The target is a transcriptional repressor from a candidate division WOR-3 bacterium.

Target sequence: MITDLDRIKEMLQKAKIKPTYLRMRLLKYLLEKKNHPTGKMIYQVLKKELPTISLTSIYNNLELFAEKGLVKIILLDPKEIRFDGEKGHHHFFCEKCRKIIDLPIDCSLIKKKKIYGHLIKDWDGYFFGICKDCQND

Starting binder: SREAFLREVRENMAFLFGFYGQQHRKARRRFLADPGDAKRRAKYEYYANMLPALVPNYRRALAQ

In silico complex, binder last:
């Protein structure tokens, strides 16, 4: 199903974010593409329809989304900051092609509220290596 | 090429350090104007830690 802009507007409103057209298009990109983009990637796509936007404005809104819990900041790629519109995923970073791949791993430790007495408020799973496509090179 | 990769890393670093440096200065100014505000303190601490979090990554990229 194609993501509806009305649904995206509602998501922004629930997060107490004013749903400007730029913000709706930015969140739509993150939810539909699922390609762990950099701010530069999003900027290059969106400036074609919104030519007055700046790279700084993209990063301002990505940081606002992160503050409100709509976006997760991924620091796996040493070259750039990446962003993910979905939560609760384990991530694999390929050191050869630099893809970030979502892994649907179900780990019983994630279901616990405490691990060794420490209260777990959030969890990120990260894996590094060579993806299956790059192993055949 | 390695030279093209390093050039891109340096360009990304220049932008990100500029952006997060400005965010840090703004958050610090707002925090110092009202130090009792828990939200301003949290935002200042967030941006104060962002640049140190990026430095090891860029050092690794430059060393490759």
């Amino acid at each position: 199903m194609i993501t509806d802009l009305d649904r995206i507007k509602e998501m922004l409103q629930k997060a107490k974010i004013k749903p400007t057209y730029l913000r709706m298009r930015l969140l739509k990109y993150l939810l539909e593409k699922k390609n762990h983009p950099t701010g530069k990637m999003i900027y290059q796509v969106l400036k074609k329809e919104l030519p007055t936007i700046s790279l700084t404005s993209i990063y301002n809104n990505l940081e606002l989304f992160a503050e409100k819990g709509l976006v997760k900041i991924i620091l796996l790629d040493p070259k750039e900051i990446r962003f993910d519109g979905e939560k609760g995923h384990h991530h694999f970073f390929c050191e050869k092609c630099r893809k970030i791949i979502d892994l649907p791993i179900d780990c019983s430790l994630i279901k616990k509220k405490k691990i060794y007495g420490h209260l777990i408020k959030d969890w990120d799973g990260y894996f590094f290596g060579i993806c299956k496509d790059c192993q055949n090179d | 090429s390695r030279e093209a990769f390093l050039r891109e890393v340096r360009e990304n670093m220049a932008f990100l350090f500029g952006f997060y440096g400005q965010q840090h200065r703004k958050a610090r100014r707002r925090f110092l104007a009202d130090p009792g505000d828990a939200k301003r303190r949290a935002k200042y601490e967030y941006y104060a830690n962002m640049l140190p979090a990026l430095v090891p990554n860029y050092r690794r990229a430059l060393a490759q």

All structures and binding changes here are computed predictions, not experimental observations.

## Variant 1

Q: In the binder's first helix, N12 hydrogen-bonds to the backbone of target K79 and touches E80. In its second, N57 bonds to the target's L75 backbone and touches P78. What does N12H/N57R do?

A: It gives a poorer predicted binder, with no reliable placement on the target. Larger side chains may disrupt these backbone bonds, but either mutation could be responsible. The starting design remains the baseline.

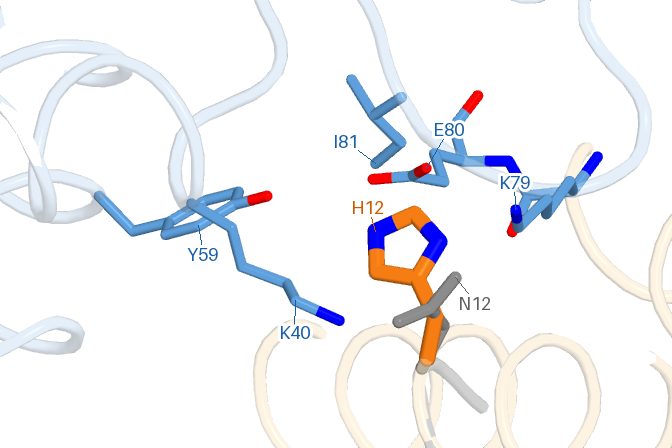
N12H overlaid on the baseline pose near target K79 and E80, with the old side chain gray, the new one orange and target residues blue. In every panel, a dashed line is a polar contact in that particular model; some don't hold up in repeat predictions, and the text doesn't count them.

## Variant 2

Q: Binder F5 rests against target K79, while M50 grazes target E63 and I73. How does F5P/M50S fare?

A: This is a much poorer predicted binder, and its position is uncertain. Proline may disturb the first helix and serine offers little nonpolar surface, though their effects cannot be separated.

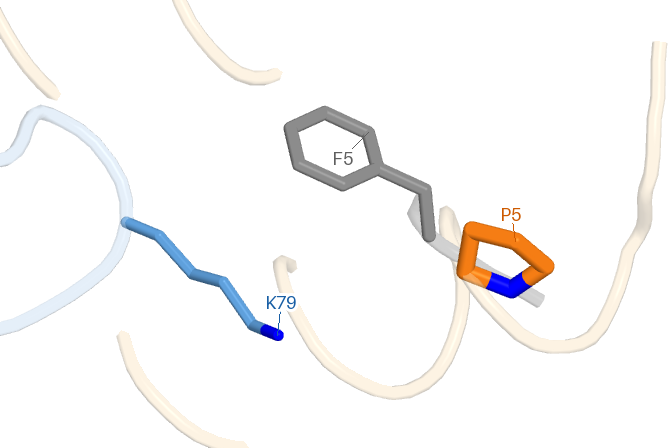
F5P overlaid on the baseline pose beside target K79.

## Variant 3

Q: What happens when N57W alone replaces the binder's link to target L75 and P78?

A: The variant is a poorer predicted binder, without a dependable pose. Tryptophan's large, rigid ring may fit badly against this target loop.

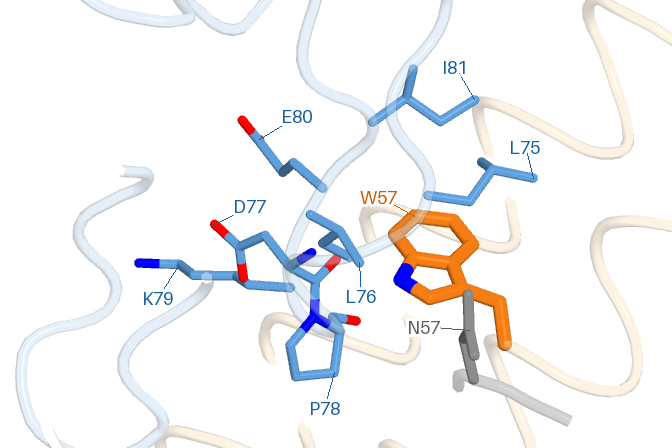
N57W beside target residues L75 through I81.

## Variant 4

Q: Binder E8 lies against target K79 and forms a salt bridge with it, close to the like-charged E80. Does E8D matter?

A: Yes, it makes a poorer predicted binder that cannot be placed reliably. Aspartate keeps the charge but is one carbon shorter, so reach probably matters.

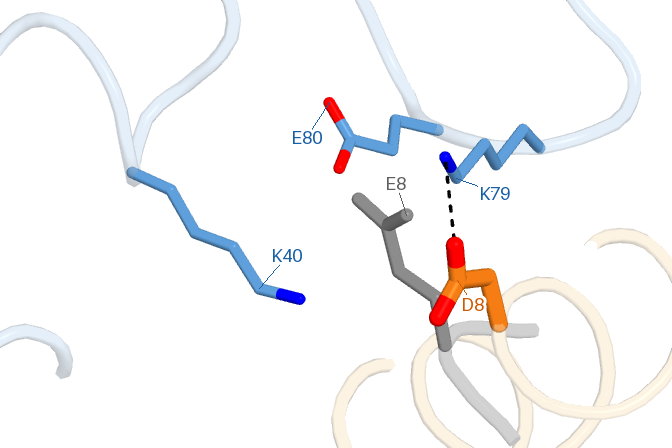
E8D near target K40, K79 and E80.

## Variant 5

Q: Binder F15 covers L55 and Y59 on a target helix, and binder A61 meets target P78. What comes of F15A/A61L?

A: A much poorer predicted binder results, with no trustworthy pose. Removing the ring probably sacrifices hydrophobic contact, while leucine may crowd P78.

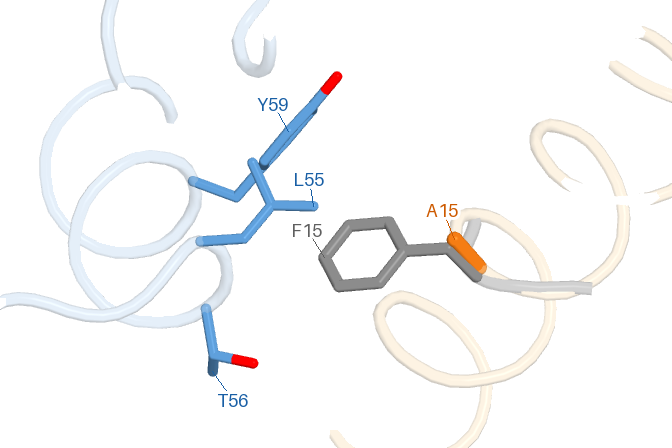
F15A overlaid on the baseline pose near target L55, T56 and Y59.

## Variant 6

Q: What about F15A alone, removing the ring that meets target L55 and Y59?

A: It is a poorer predicted binder, again uncertainly placed. The ring evidently contributes, and the smaller drop suggests that A61L added to the previous loss.

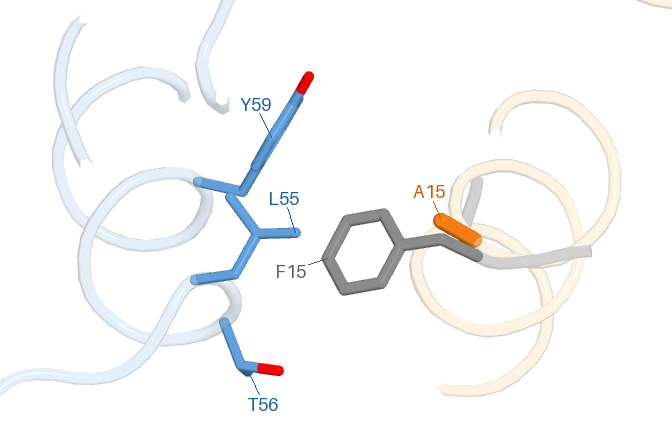
F15A overlaid on the baseline pose beside target L55, T56 and Y59.

## Variant 7

Q: Binder Y46, in the second helix, touches and hydrogen-bonds to target E63. What does Y46R change?

A: It is a comparable predicted binder, so the baseline stays. Arginine forms a salt bridge with E63, apparently trading one suitable polar interaction for another.

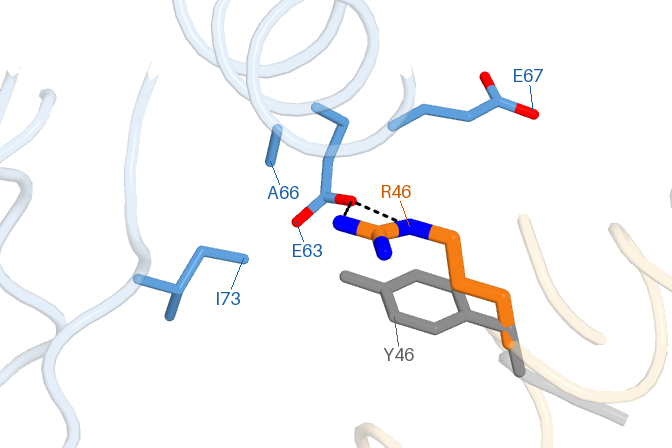
Y46R near target E63, E67 and I73.

## Variant 8

Q: Binder F19 spans target T56, Y59, N60 and E63. Its neighbor Y20 hydrogen-bonds to E63 and touches target I81. How does F19M/Y20F do?

A: The pair yields a much poorer predicted binder whose pose is unresolved. Losing the flat ring at 19, the hydroxyl at 20, or both could explain it.

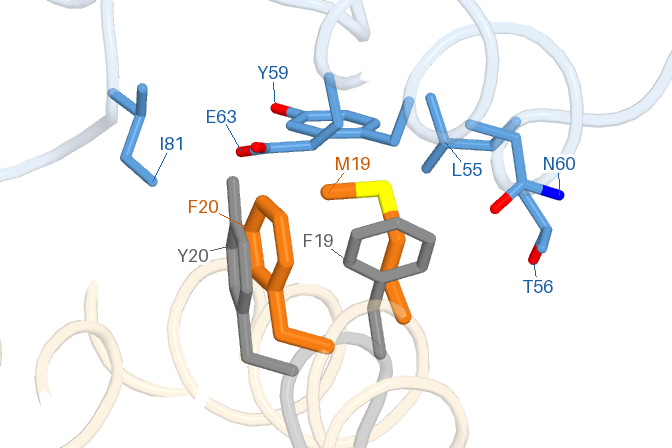
F19M/Y20F overlaid on the baseline pose near target Y59, N60, E63 and I81.

## Variant 9

Q: Binder F5 contacts target K79, and binder Y47 only brushes target E63. What follows from F5Y/Y47F?

A: This much better predicted binder becomes the baseline. Y5 keeps the K79 contact and also touches and hydrogen-bonds to target R98, while F47 settles against E63. The added hydroxyl, the closer fit at 47, or both may be helping.

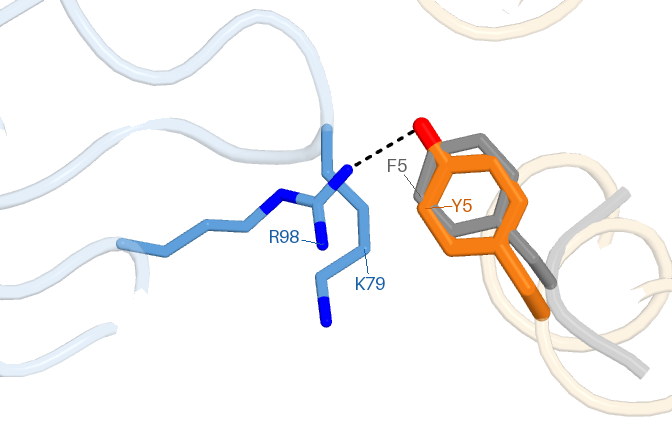
F5Y with target K79 and R98.

## Variant 10

Q: Binder Y46 still touches and hydrogen-bonds to target E63. How does Y46H compare?

A: It is a better predicted binder and is carried forward. H46 keeps both interactions, while binder Y5 loses its contact with target K79. The smaller ring may fit more comfortably, but the contacts do not explain the gain.

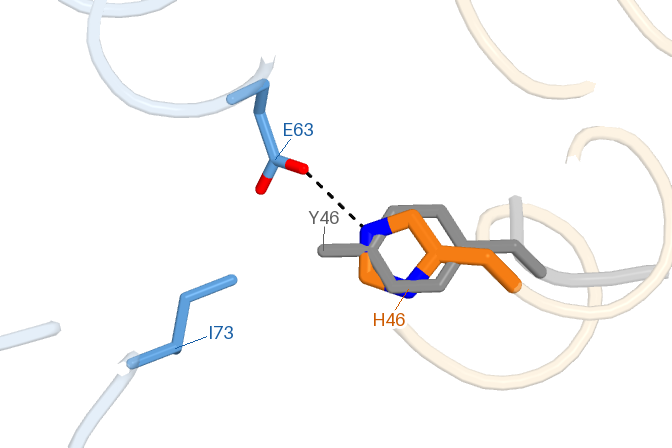
Y46H near target E63 and I73.

## Variant 11

Q: Binder M13 leans on target K79, and N57 holds the target loop at L75 and P78. What does M13Y/N57R bring?

A: It brings an equivalent predicted binder and is not kept. Y13 hydrogen-bonds to the target's P78 backbone, and R57 to the backbone of L75, D77 and E80. Binder Y5 regains K79 as V9 loses it. The new bonds may merely offset the cost of immobilizing arginine and shedding its water.

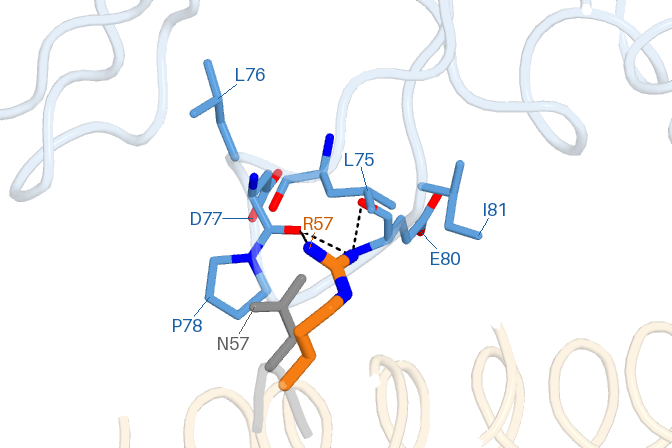
N57R along the target loop, including L75, D77 and E80.

## Variant 12

Q: D37 lies in a binder loop and makes no lasting target contact. Does D37S have an effect?

A: The variant is an essentially unchanged predicted binder and is set aside. S37 also stays clear of the target, which probably explains this. Binder K39 comes near the like-charged target K68 without evident cost.

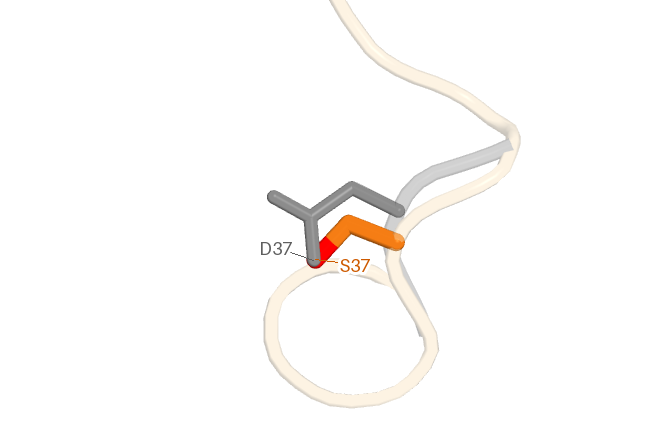
D37S, with no target residue close enough to draw.

## Variant 13

Q: Binder M13 touches target K79, whereas P52, in the second helix, has no steady target partner. What does M13Y/P52K do?

A: The result is a better predicted binder and the new baseline. Y13 bonds to the target's P78 backbone, and K52 stays off the interface. Binder M50 now meets target I73 and L75, and Y5 regains K79 as V9 loses it. Removing proline may regularize the helix, though neither mutation is tested alone.

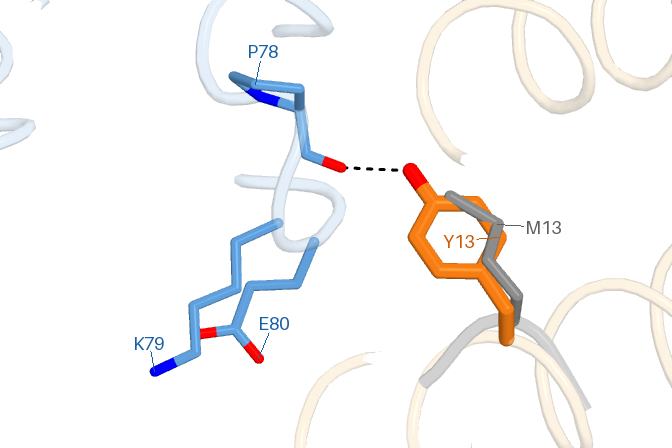
M13Y beside target P78, K79 and E80.

## Variant 14

Q: Near the binder's C-terminus, R60 rests on target P78 and Q64 skims it. How does R60K/Q64I fare?

A: It is a similar predicted binder, leaving the baseline in place. K60 keeps the contact and I64 remains peripheral, suggesting that this edge tolerates variation.

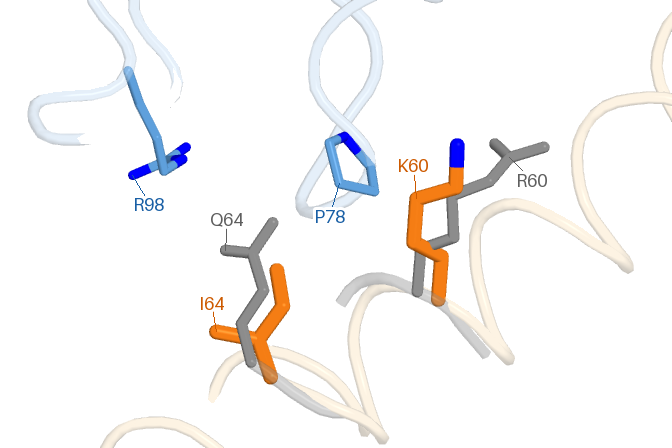
R60K/Q64I near target P78 and R98.

## Variant 15

Q: Binder L16 sits against target Y59 and I81, and binder F47 against target E63. What is the effect of L16R/F47L?

A: They make a much poorer predicted binder. R16 leaves Y59, touches E80 and I81, and bonds to the target's K79 backbone, while L47 loses steady contact. A charge in a hydrophobic patch may be costly, as may losing the ring at 47.

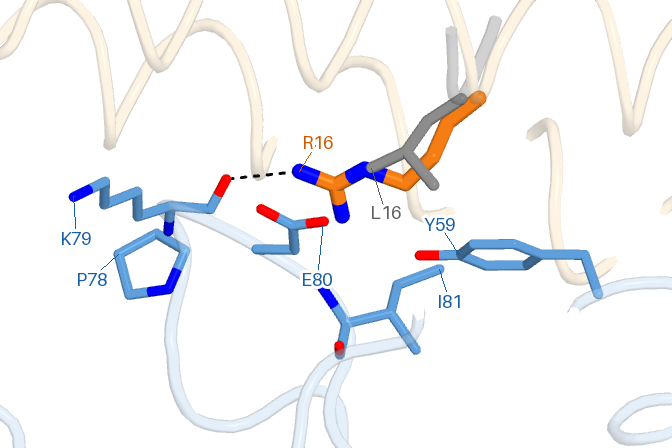
L16R near target Y59, K79, E80 and I81.

## Variant 16

Q: Binder F19 covers the target helix from T56 to E63, while binder A53 hardly reaches target L75. What happens with F19D/A53I?

A: The variant is a much poorer predicted binder, and its pose shifts. D19 hydrogen-bonds to target T56, and I53 meets target I73 and I81. Binder E8 gains a salt bridge with target R98, but binder Y13, F15 and L16 lose their links to target P78, T56 and Y59, respectively. The new contacts apparently cannot replace the original fit.

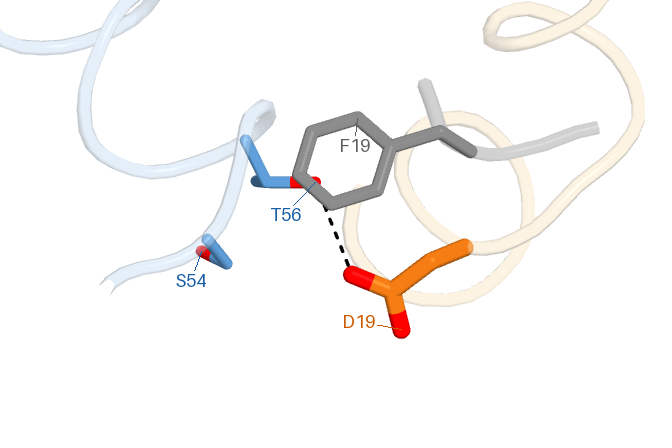
F19D near target S54 and T56, with the old binder overlaid on the new pose.

## Variant 17

Q: Binder L16 contacts target Y59 and I81, and N57 bonds to the target's L75 backbone beside P78. What about L16M/N57A?

A: This is about as good a predicted binder, and the baseline stands. M16 touches E80 and I81, A57 only grazes P78, and binder M50 loses L75. Methionine probably preserves enough hydrophobic contact, and the backbone bond from 57 seems dispensable here.

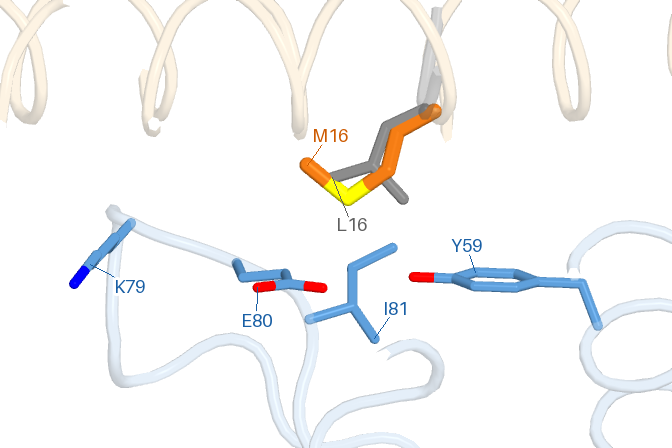
L16M near target Y59, E80 and I81.

## Variant 18

Q: What does F19D alone do to the contact with target T56, Y59, N60 and E63?

A: It produces a poorer predicted binder. D19 makes only faint contact with T56, Y59 and N60. A short, charged side chain probably cannot replace the ring's broad surface. The larger drop with F19D/A53I suggests that A53I added harm there.

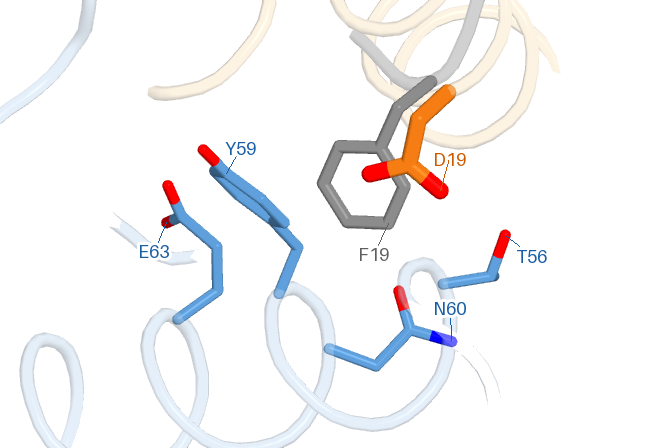
F19D beside target T56, Y59, N60 and E63.

## What the predictions favor

The best design is variant 13, carrying F5Y/M13Y/Y46H/Y47F/P52K. It is a much better predicted binder than the start, with a confidently modelled interface.

Final binder: SREAYLREVRENYAFLFGFYGQQHRKARRRFLADPGDAKRRAKYEHFANMLKALVPNYRRALAQ

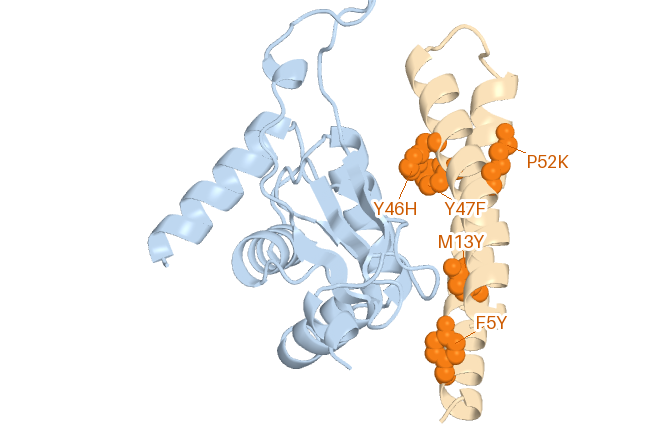
The final complex, with the target pale blue, the binder pale orange and side chains changed from the start as orange spheres.

Against the target helix spanning L55 to E63, the predictions favor aromatic rings at binder positions 15 and 19, and a nonpolar residue at 16 reaching target I81. Target E63 suits polar partners, binder Y20 and H46, with F47 alongside. Binder Q23 bonds to target N60 and K43 pairs with target E67, though neither is varied.

At the target's L75–I81 loop, the favored design keeps the long acidic E8 against K79 and uses N12 and Y13 for backbone hydrogen bonds. Binder Y5, M50 and L54 supply packing. Y5, Y13, F47 and K52 arrive in pairs, so their individual value is uncertain.

The predictions argue against shortening binder E8, removing the rings at 15 or 19, and placing tryptophan at 57. Less directly, they disfavor proline at 5, charge at 16 and extra bulk at 53 or 61. Added hydrogen bonds do not by themselves ensure a better predicted binder.